# Tuning a nanobody against YbgC

The target is the Tol-pal system-associated acyl-CoA thioesterase YbgC, from the Bacteroidota/Chlorobiota group.

Target sequence: MFPDSNPLLTFTYQLRSRYSETDKMGYVYYGRYLEYFEVARTEMIRQAGFSYRDLEESGIMLPVIHSEIQYKQPIFYDERMDIRVLLFDTPSVRLNTYYEIRTEEGKKLHTLGRVTLVFTSTETRRPVRAPESFLTGILRLT

Starting nanobody, numbered sequentially rather than by an antibody scheme: EVQLVESGGGLVQAGGSLRLSCVASGIIVSKNNMAWYRQPPGNERDWVATINRVHPNYADSVKGRFTVSRDNAKNTLYLQMNSLEPEDTATYYCWDNNNAIWGQGTLVTVSS

The two are predicted to dock like this:
């Protein structure tokens, strides 16, 4: 799932799972993991000095085209999760994001993820390159 | 092991200023993605400011009033808070994003 190289960027967002996010098996419902990835990614971009709204105002959307998740161990409610967002390449037409969810201060691995997004013109509906301002903002987080 | 120790919190009147410090050990502050968060009473922790290498970034609510900086010789992260408002009352935390480590926090109370 992950590239063999070292990541260019690692960003960690902490989130506590909630009872409402668990299913009848007592685990966080598997669909919630994509939401956790999205929240962490959005916060990474915000702290880079940019936002999804800034992209939209510039005529660019960022749809997801692929996702993969490996569920190593279940997460229960009220667990403090370290959601790591990793980039292994500089964004271009694609934003290739990778995720780890860990508990116990990073010692226990629960989930691996991959989400691929594509910078897309809202006008033409065709792929475009990431704006230079976005690239500059992300690289500042290195 | 990484350790972050905040100081400089206290009681201040609205319109006043405070400077918070975060002394780090086990890391080199200039090499890590460092941040300040705050937790208002009864609320979740909110992002305040981030500093990586050269470029700081701020939450909209503090832009123009707060400045994040560091002293590499002292391995210390700072948050200069000016024009404080009662809404700035919170426990302020230093955060090392690379290691996912919090400091213990320092309380700031802004009275009207």
């Amino acid at each position: 799932m992950f590239p063999d190289s070292n990541p260019l960027l690692t960003f960690t967002y902490q989130l506590r799972s909630r009872y409402s996010e668990t299913d009848k098996m007592g685990y966080v419902y598997y669909g919630r993991y994509l939401e956790y990835f999205e929240v962490a990614r959005t916060e990474m971009i915000r702290q880079a000095g940019f936002s999804y709204r800034d992209l939209e105002e510039s005529g660019i959307m960022l749809p997801v085209i692929h996702s993969e998740i490996q569920y190593k161990q279940p997460i229960f409610y009220d667990e403090r999760m370290d959601i790591r967002v990793l980039l292994f390449d500089t964004p271009s037409v694609r934003l290739n994001t990778y995720y780890e969810i860990r508990t116990e201060e990073g010692k226990k691995l629960h989930t691996l993820g991959r989400v691929t997004l594509v910078f897309t013109s809202t006008e033409t509906r065709r792929p475009v390159r990431a704006p230079e301002s976005f690239l500059t903002g992300i690289l500042r987080l290195t | 092991e990484v350790q972050l120790v905040e100081s400089g919190g206290g009681l201040v009147q609205a319109g006043g200023s405070l400077r918070l410090s975060c002394v780090a050990s086990g890391i080199i502050v200039s090499k890590n993605n460092m941040a300040w968060y705050r937790q208002p009473p009864g609320n979740e922790r909110d992002w305040v400011a981030t500093i990586n290498r050269v470029h700081p970034n701020y939450a909209d609510s503090v832009k123009g009033r707060f400045t994040v900086s560091r002293d590499n010789a002292k391995n210390t992260l700072y948050l200069q808070m000016n024009s404080l408002e009662p809404e700035d009352t919170a426990t302020y935390y230093c955060w090392d994003n690379n290691n996912a480590i919090w400091g213990q926090g320092t309380l700031v109370t802004v009275s009207s």

Every structure here is predicted, and every binding outcome is inferred from those predictions rather than measured.

## CDR2 and CDR3 side chains

The first mutant, H to F at position 55 in CDR2, is predicted to be very harmful. The binder's H55 lies against target R140 and hydrogen-bonds to it. Phenylalanine cannot form that bond, which may be why, in this background, no reliable complex emerges. The starting design remains the parent sequence.

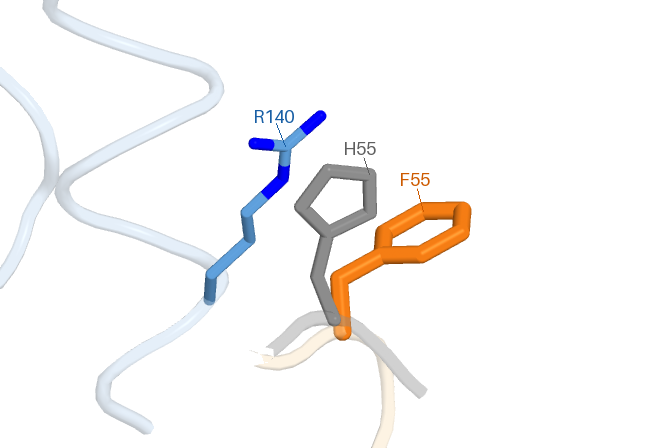
H to F at position 55 beside target R140, with the old side chain gray, the new one orange and the target blue. These views use one predicted model apiece and draw its polar contacts as dashes; the discussion ignores those that don't recur across predictions.

With V to Q at position 54, predicted affinity rises sharply, and this mutant becomes the parent sequence. Neither side chain touches the target consistently. Nearby, binder N52 gains a hydrogen bond to the backbone of target T142 and stops resting on R140. The effect may be indirect, through the shape of CDR2.

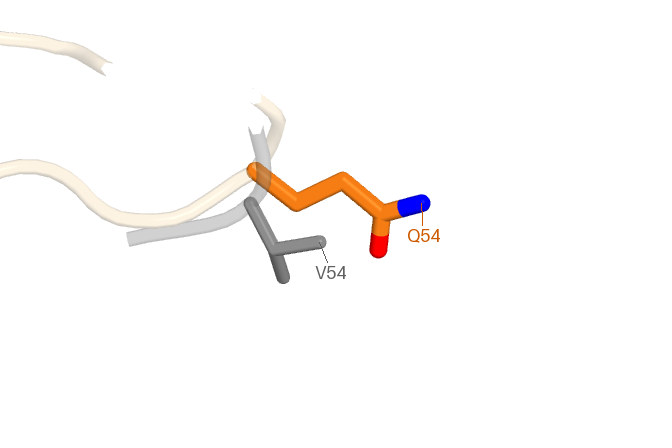
V to Q at position 54, with no target residue close enough to draw.

Combining R to D at position 53 with A to Y at position 100 is predicted to be strongly deleterious. In the parent sequence, R53 hydrogen-bonds to the backbone of target T142, while A100 in CDR3 grazes target T12, Q14 and D82. The mutant cannot be placed with confidence, and either the reversed charge or the added bulk could be responsible.

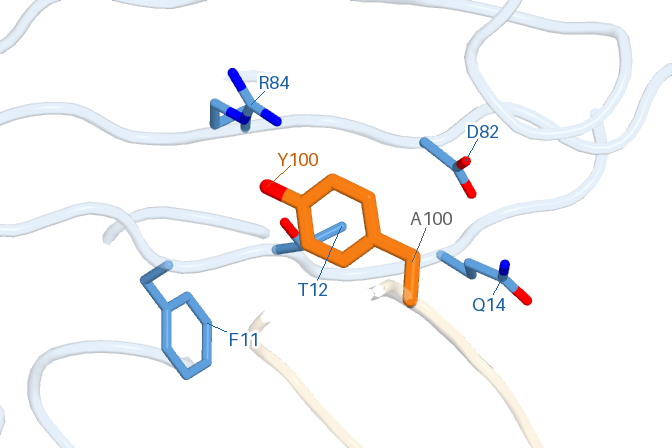
A to Y at position 100, overlaid on the parent pose near target T12, Q14 and D82.

Predicted affinity falls when N to G at position 52 accompanies H to F at position 55. Binder N52 hydrogen-bonds to the backbone of target R140, L141 and T142, whereas glycine only skims this stretch. F55 lies against target R140 as histidine did. Binder R53 also loses its backbone bond, and new bonds from binder W47 and N97 apparently do not compensate.

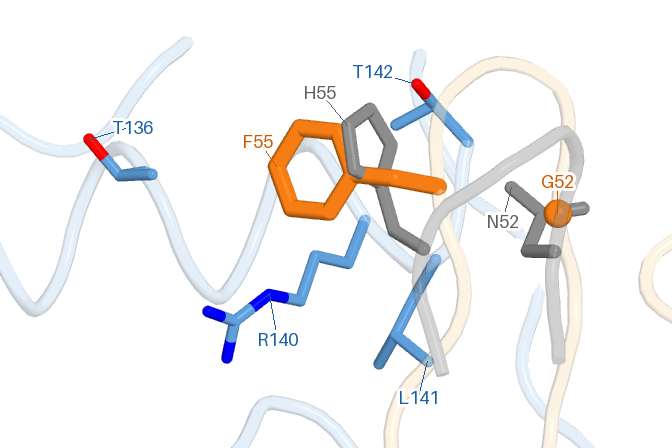
N to G at position 52 and H to F at position 55, with target R140, L141 and T142.

## CDR3 and the target's strands

A to R at position 100 is predicted to be very harmful. Alanine's light contact with target T12, Q14 and D82 gives way to an uncertain binding mode. Arginine could in principle pair with D82, but there may be too little room for it.

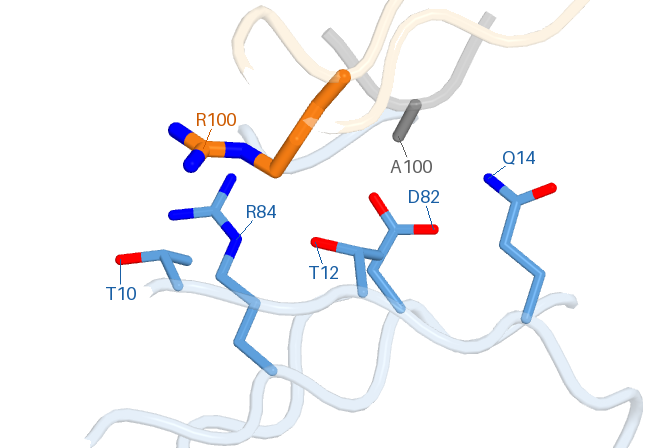
A to R at position 100, near target T12, Q14, D82 and R84.

Changing N to E at position 97 makes predicted affinity fall steeply. Binder N97 sits against target F11 and T12 and hydrogen-bonds to the T12 backbone, while the mutant finds no dependable placement. Glutamate is longer and charged, and its side chain cannot donate a hydrogen bond, so it probably suits this strand poorly.

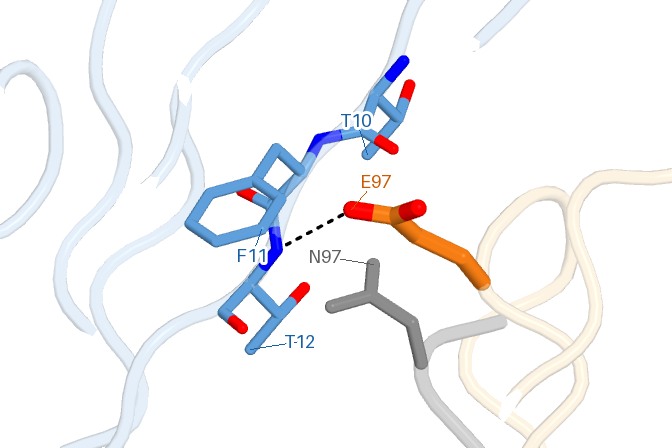
N to E at position 97, with target T10, F11 and T12.

The next mutant, A to F at position 100, is predicted to be strongly deleterious. An aromatic ring replaces the methyl group beside target T12, Q14 and D82, and no convincing complex results. Since charged and nonpolar replacements fare alike, size is the likelier problem. The parent sequence still carries only the Q54 change.

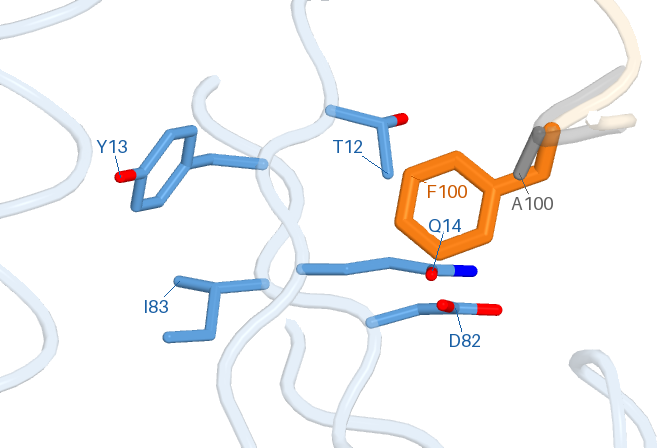
A to F at position 100, overlaid on the parent pose near target T12, Q14 and D82.

## CDR2 and the target's C-terminal end

Together, R to K at position 53 and H to F at position 55 are predicted to be beneficial, and both enter the parent sequence. K53 keeps the positive charge and the bond to the backbone of target T142, and F55 keeps the contact with target R140. These unchanged contacts do not explain the gain, and neither change can take sole credit. F55 alone fares badly in the starting design, so its effect appears to depend on its neighbours.

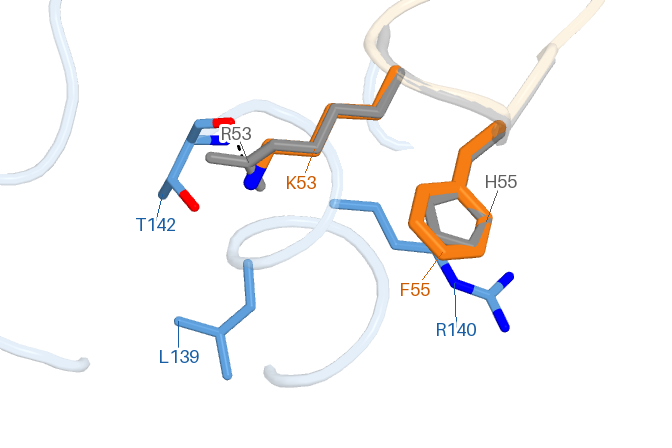
R to K at position 53 and H to F at position 55, with target L139, R140 and T142.

Pairing N to K at position 52 with K to Y at position 53 brings a large fall in predicted affinity. K52 still bonds to the backbone of target L141 and T142, but no longer to that of R140. Y53 gives up the bond to target T142 and makes only glancing contact. Either loss could matter.

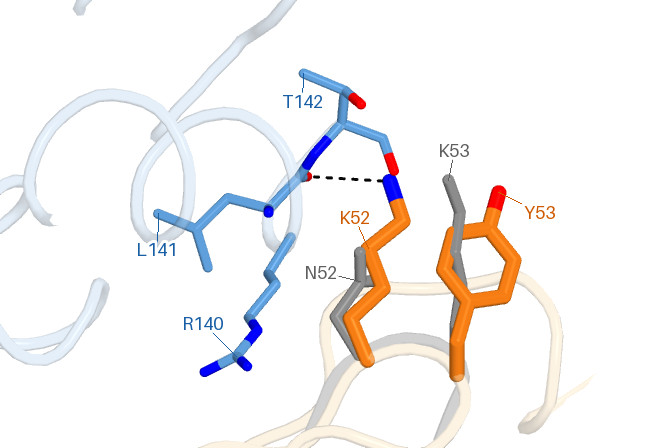
N to K at position 52 and K to Y at position 53, with target R140, L141 and T142.

## Across the strands and helices

W to Y at position 95 in CDR3 is predicted to be very harmful. Tryptophan spans target T12 and Q14, whereas tyrosine reaches only T12, although it adds a hydrogen bond there. The salt bridge from binder E44 to target R18 disappears, as do binder N57's contact with target G49 and binder N97's bond to the target T12 backbone. The smaller ring may let the whole nanobody shift.

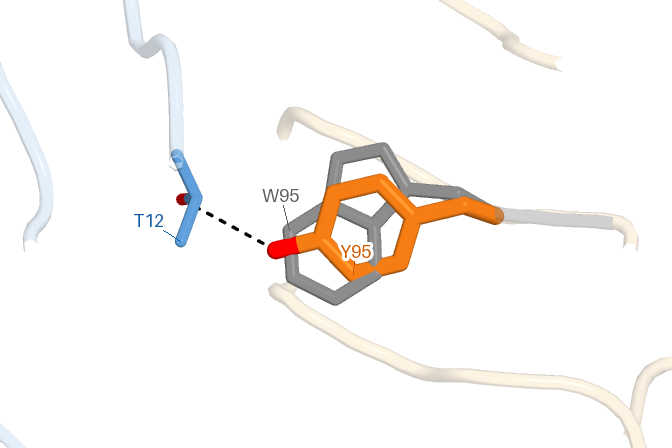
W to Y at position 95 beside target T12, with the old binder overlaid on the new pose.

A mutant with N to G at position 52 and A to G at position 100 is predicted to be deleterious. G52 loses the bonds to the target's C-terminal backbone, as does binder K53, and G100 no longer reaches target Q14. The E44 salt bridge also goes, and binder R45 approaches the like-charged target R80. The effects of the two glycines cannot be separated here.

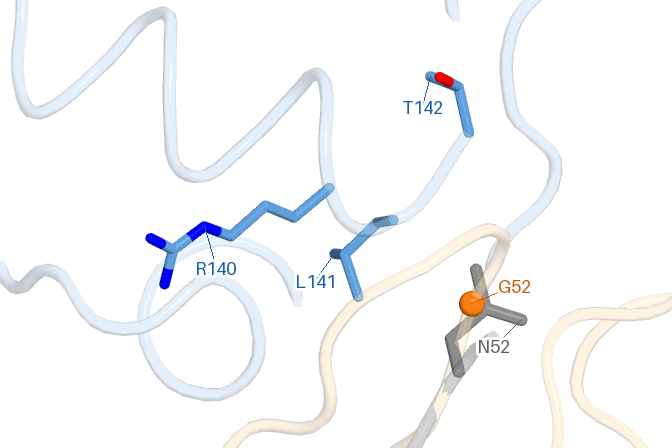
N to G at position 52, with target R140, L141 and T142.

With N to R at position 57 and N to R at position 97, predicted affinity falls sharply. Binder N57 bonds to the backbone of target Q47 and touches G49, while binder N97 bonds to the backbone of target T10 and T12 and touches F11. The mutant's position is unresolved, suggesting that at least one of these sites cannot accommodate a long, charged side chain.

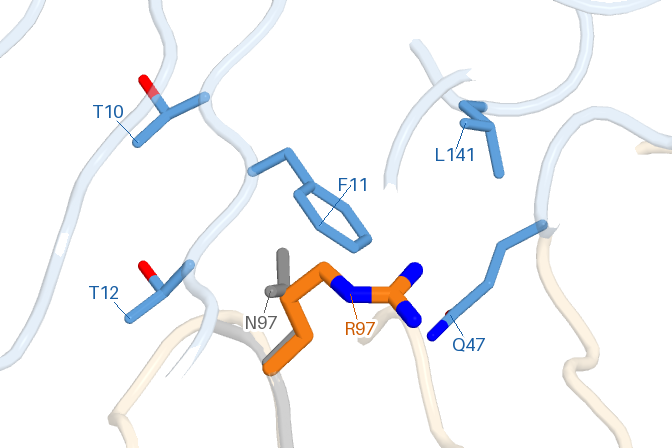
N to R at position 97, overlaid on the parent pose near target T10, F11 and T12.

## CDR1 and CDR2 around the helix ends

N to L at position 33 in CDR1 is predicted to be helpful, and it joins the parent sequence. Asparagine hardly reaches target L141, but leucine settles against it. This nonpolar pairing plausibly outweighs the contact lost between binder N97 and target F11.

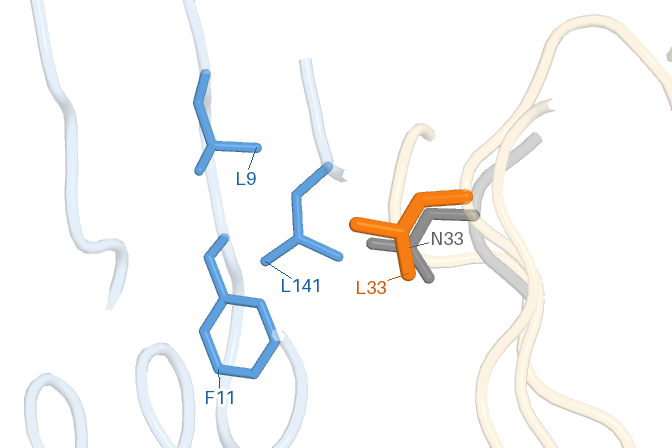
N to L at position 33, with target L9, F11 and L141.

Changing N to E at position 57 is predicted to be strongly deleterious. Asparagine bonds to the backbone of target Q47 and rests on G49, whereas glutamate yields no trustworthy complex. If the amide donates its bond to a backbone carbonyl, a carboxylate could not replace it.

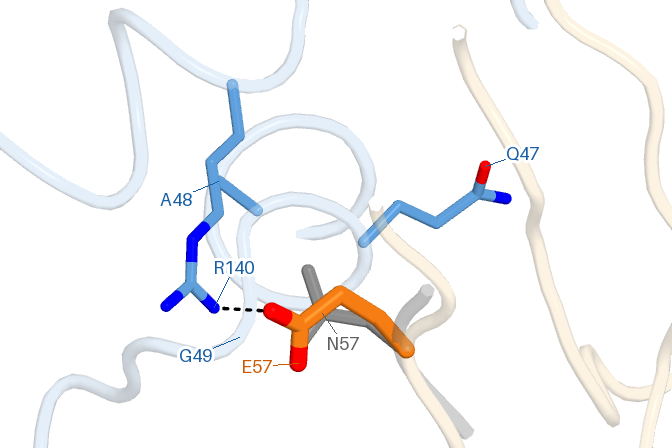
N to E at position 57, with target Q47, A48, G49 and R140.

For N to V at position 52, predicted affinity falls a long way. Valine still lies against target L141 but makes none of the backbone bonds to R140, L141 and T142. Binder N97 regains contact with target F11, to little avail. This single change suggests that position 52 needs hydrogen bonding as well as packing.

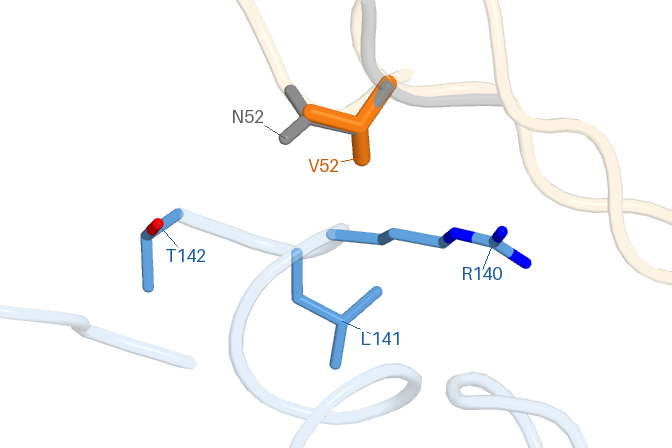
N to V at position 52, with target R140, L141 and T142.

K to L at position 53 is predicted to be very harmful. Lysine hydrogen-bonds to the backbone of target T142, which leucine merely brushes. Because T142 ends the modelled chain, its terminal carboxylate may favor a positive donor, consistent with the poor results of mutants carrying D53 or Y53.

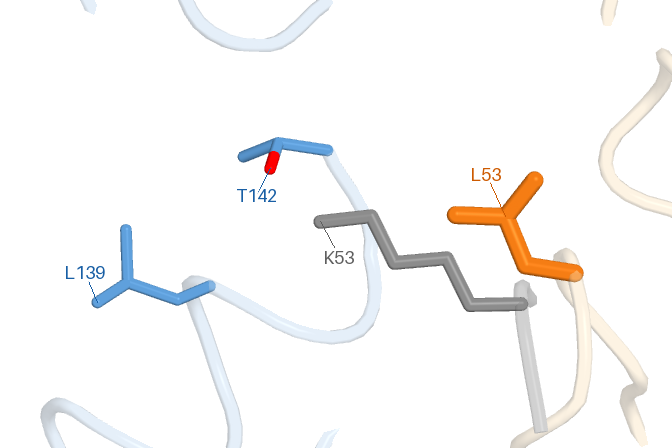
K to L at position 53, with target L139 and T142.

## The whole interface

The best design carries N to L at position 33, R to K at position 53, V to Q at position 54 and H to F at position 55. Its interface is confidently modelled, and its predicted affinity is far above that of the starting nanobody.

Final sequence: EVQLVESGGGLVQAGGSLRLSCVASGIIVSKNLMAWYRQPPGNERDWVATINKQFPNYADSVKGRFTVSRDNAKNTLYLQMNSLEPEDTATYYCWDNNNAIWGQGTLVTVSS

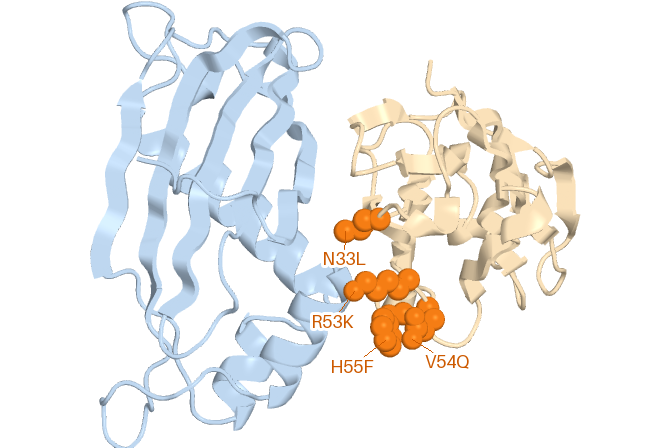
The final complex, with the target pale blue, the binder pale orange and the changed side chains as orange spheres.

The predictions favor a binder that hydrogen-bonds to YbgC's exposed backbone. That means compact amides at binder positions 52, 57 and 97, facing target R140 to T142, Q47, and T10 and T12 respectively, plus a positive donor at position 53. They also favor leucine at position 33 against target L141, tryptophan at position 95 across target T12 and Q14, and glutamine at position 54 despite its lack of steady contact. F55 suits target R140 when K53 and Q54 accompany it.

The framework contributes through positions that no mutant tests. Binder Y37 and W47 join CDR2's T50 around target Q47, binder E44 pairs with target R18, and binder W102 bonds to target Q14.

The predictions argue against bulk at position 100, a smaller ring at position 95, loss of the positive charge at position 53, and trading the backbone-binding asparagines for the charged, nonpolar or glycine replacements tried here.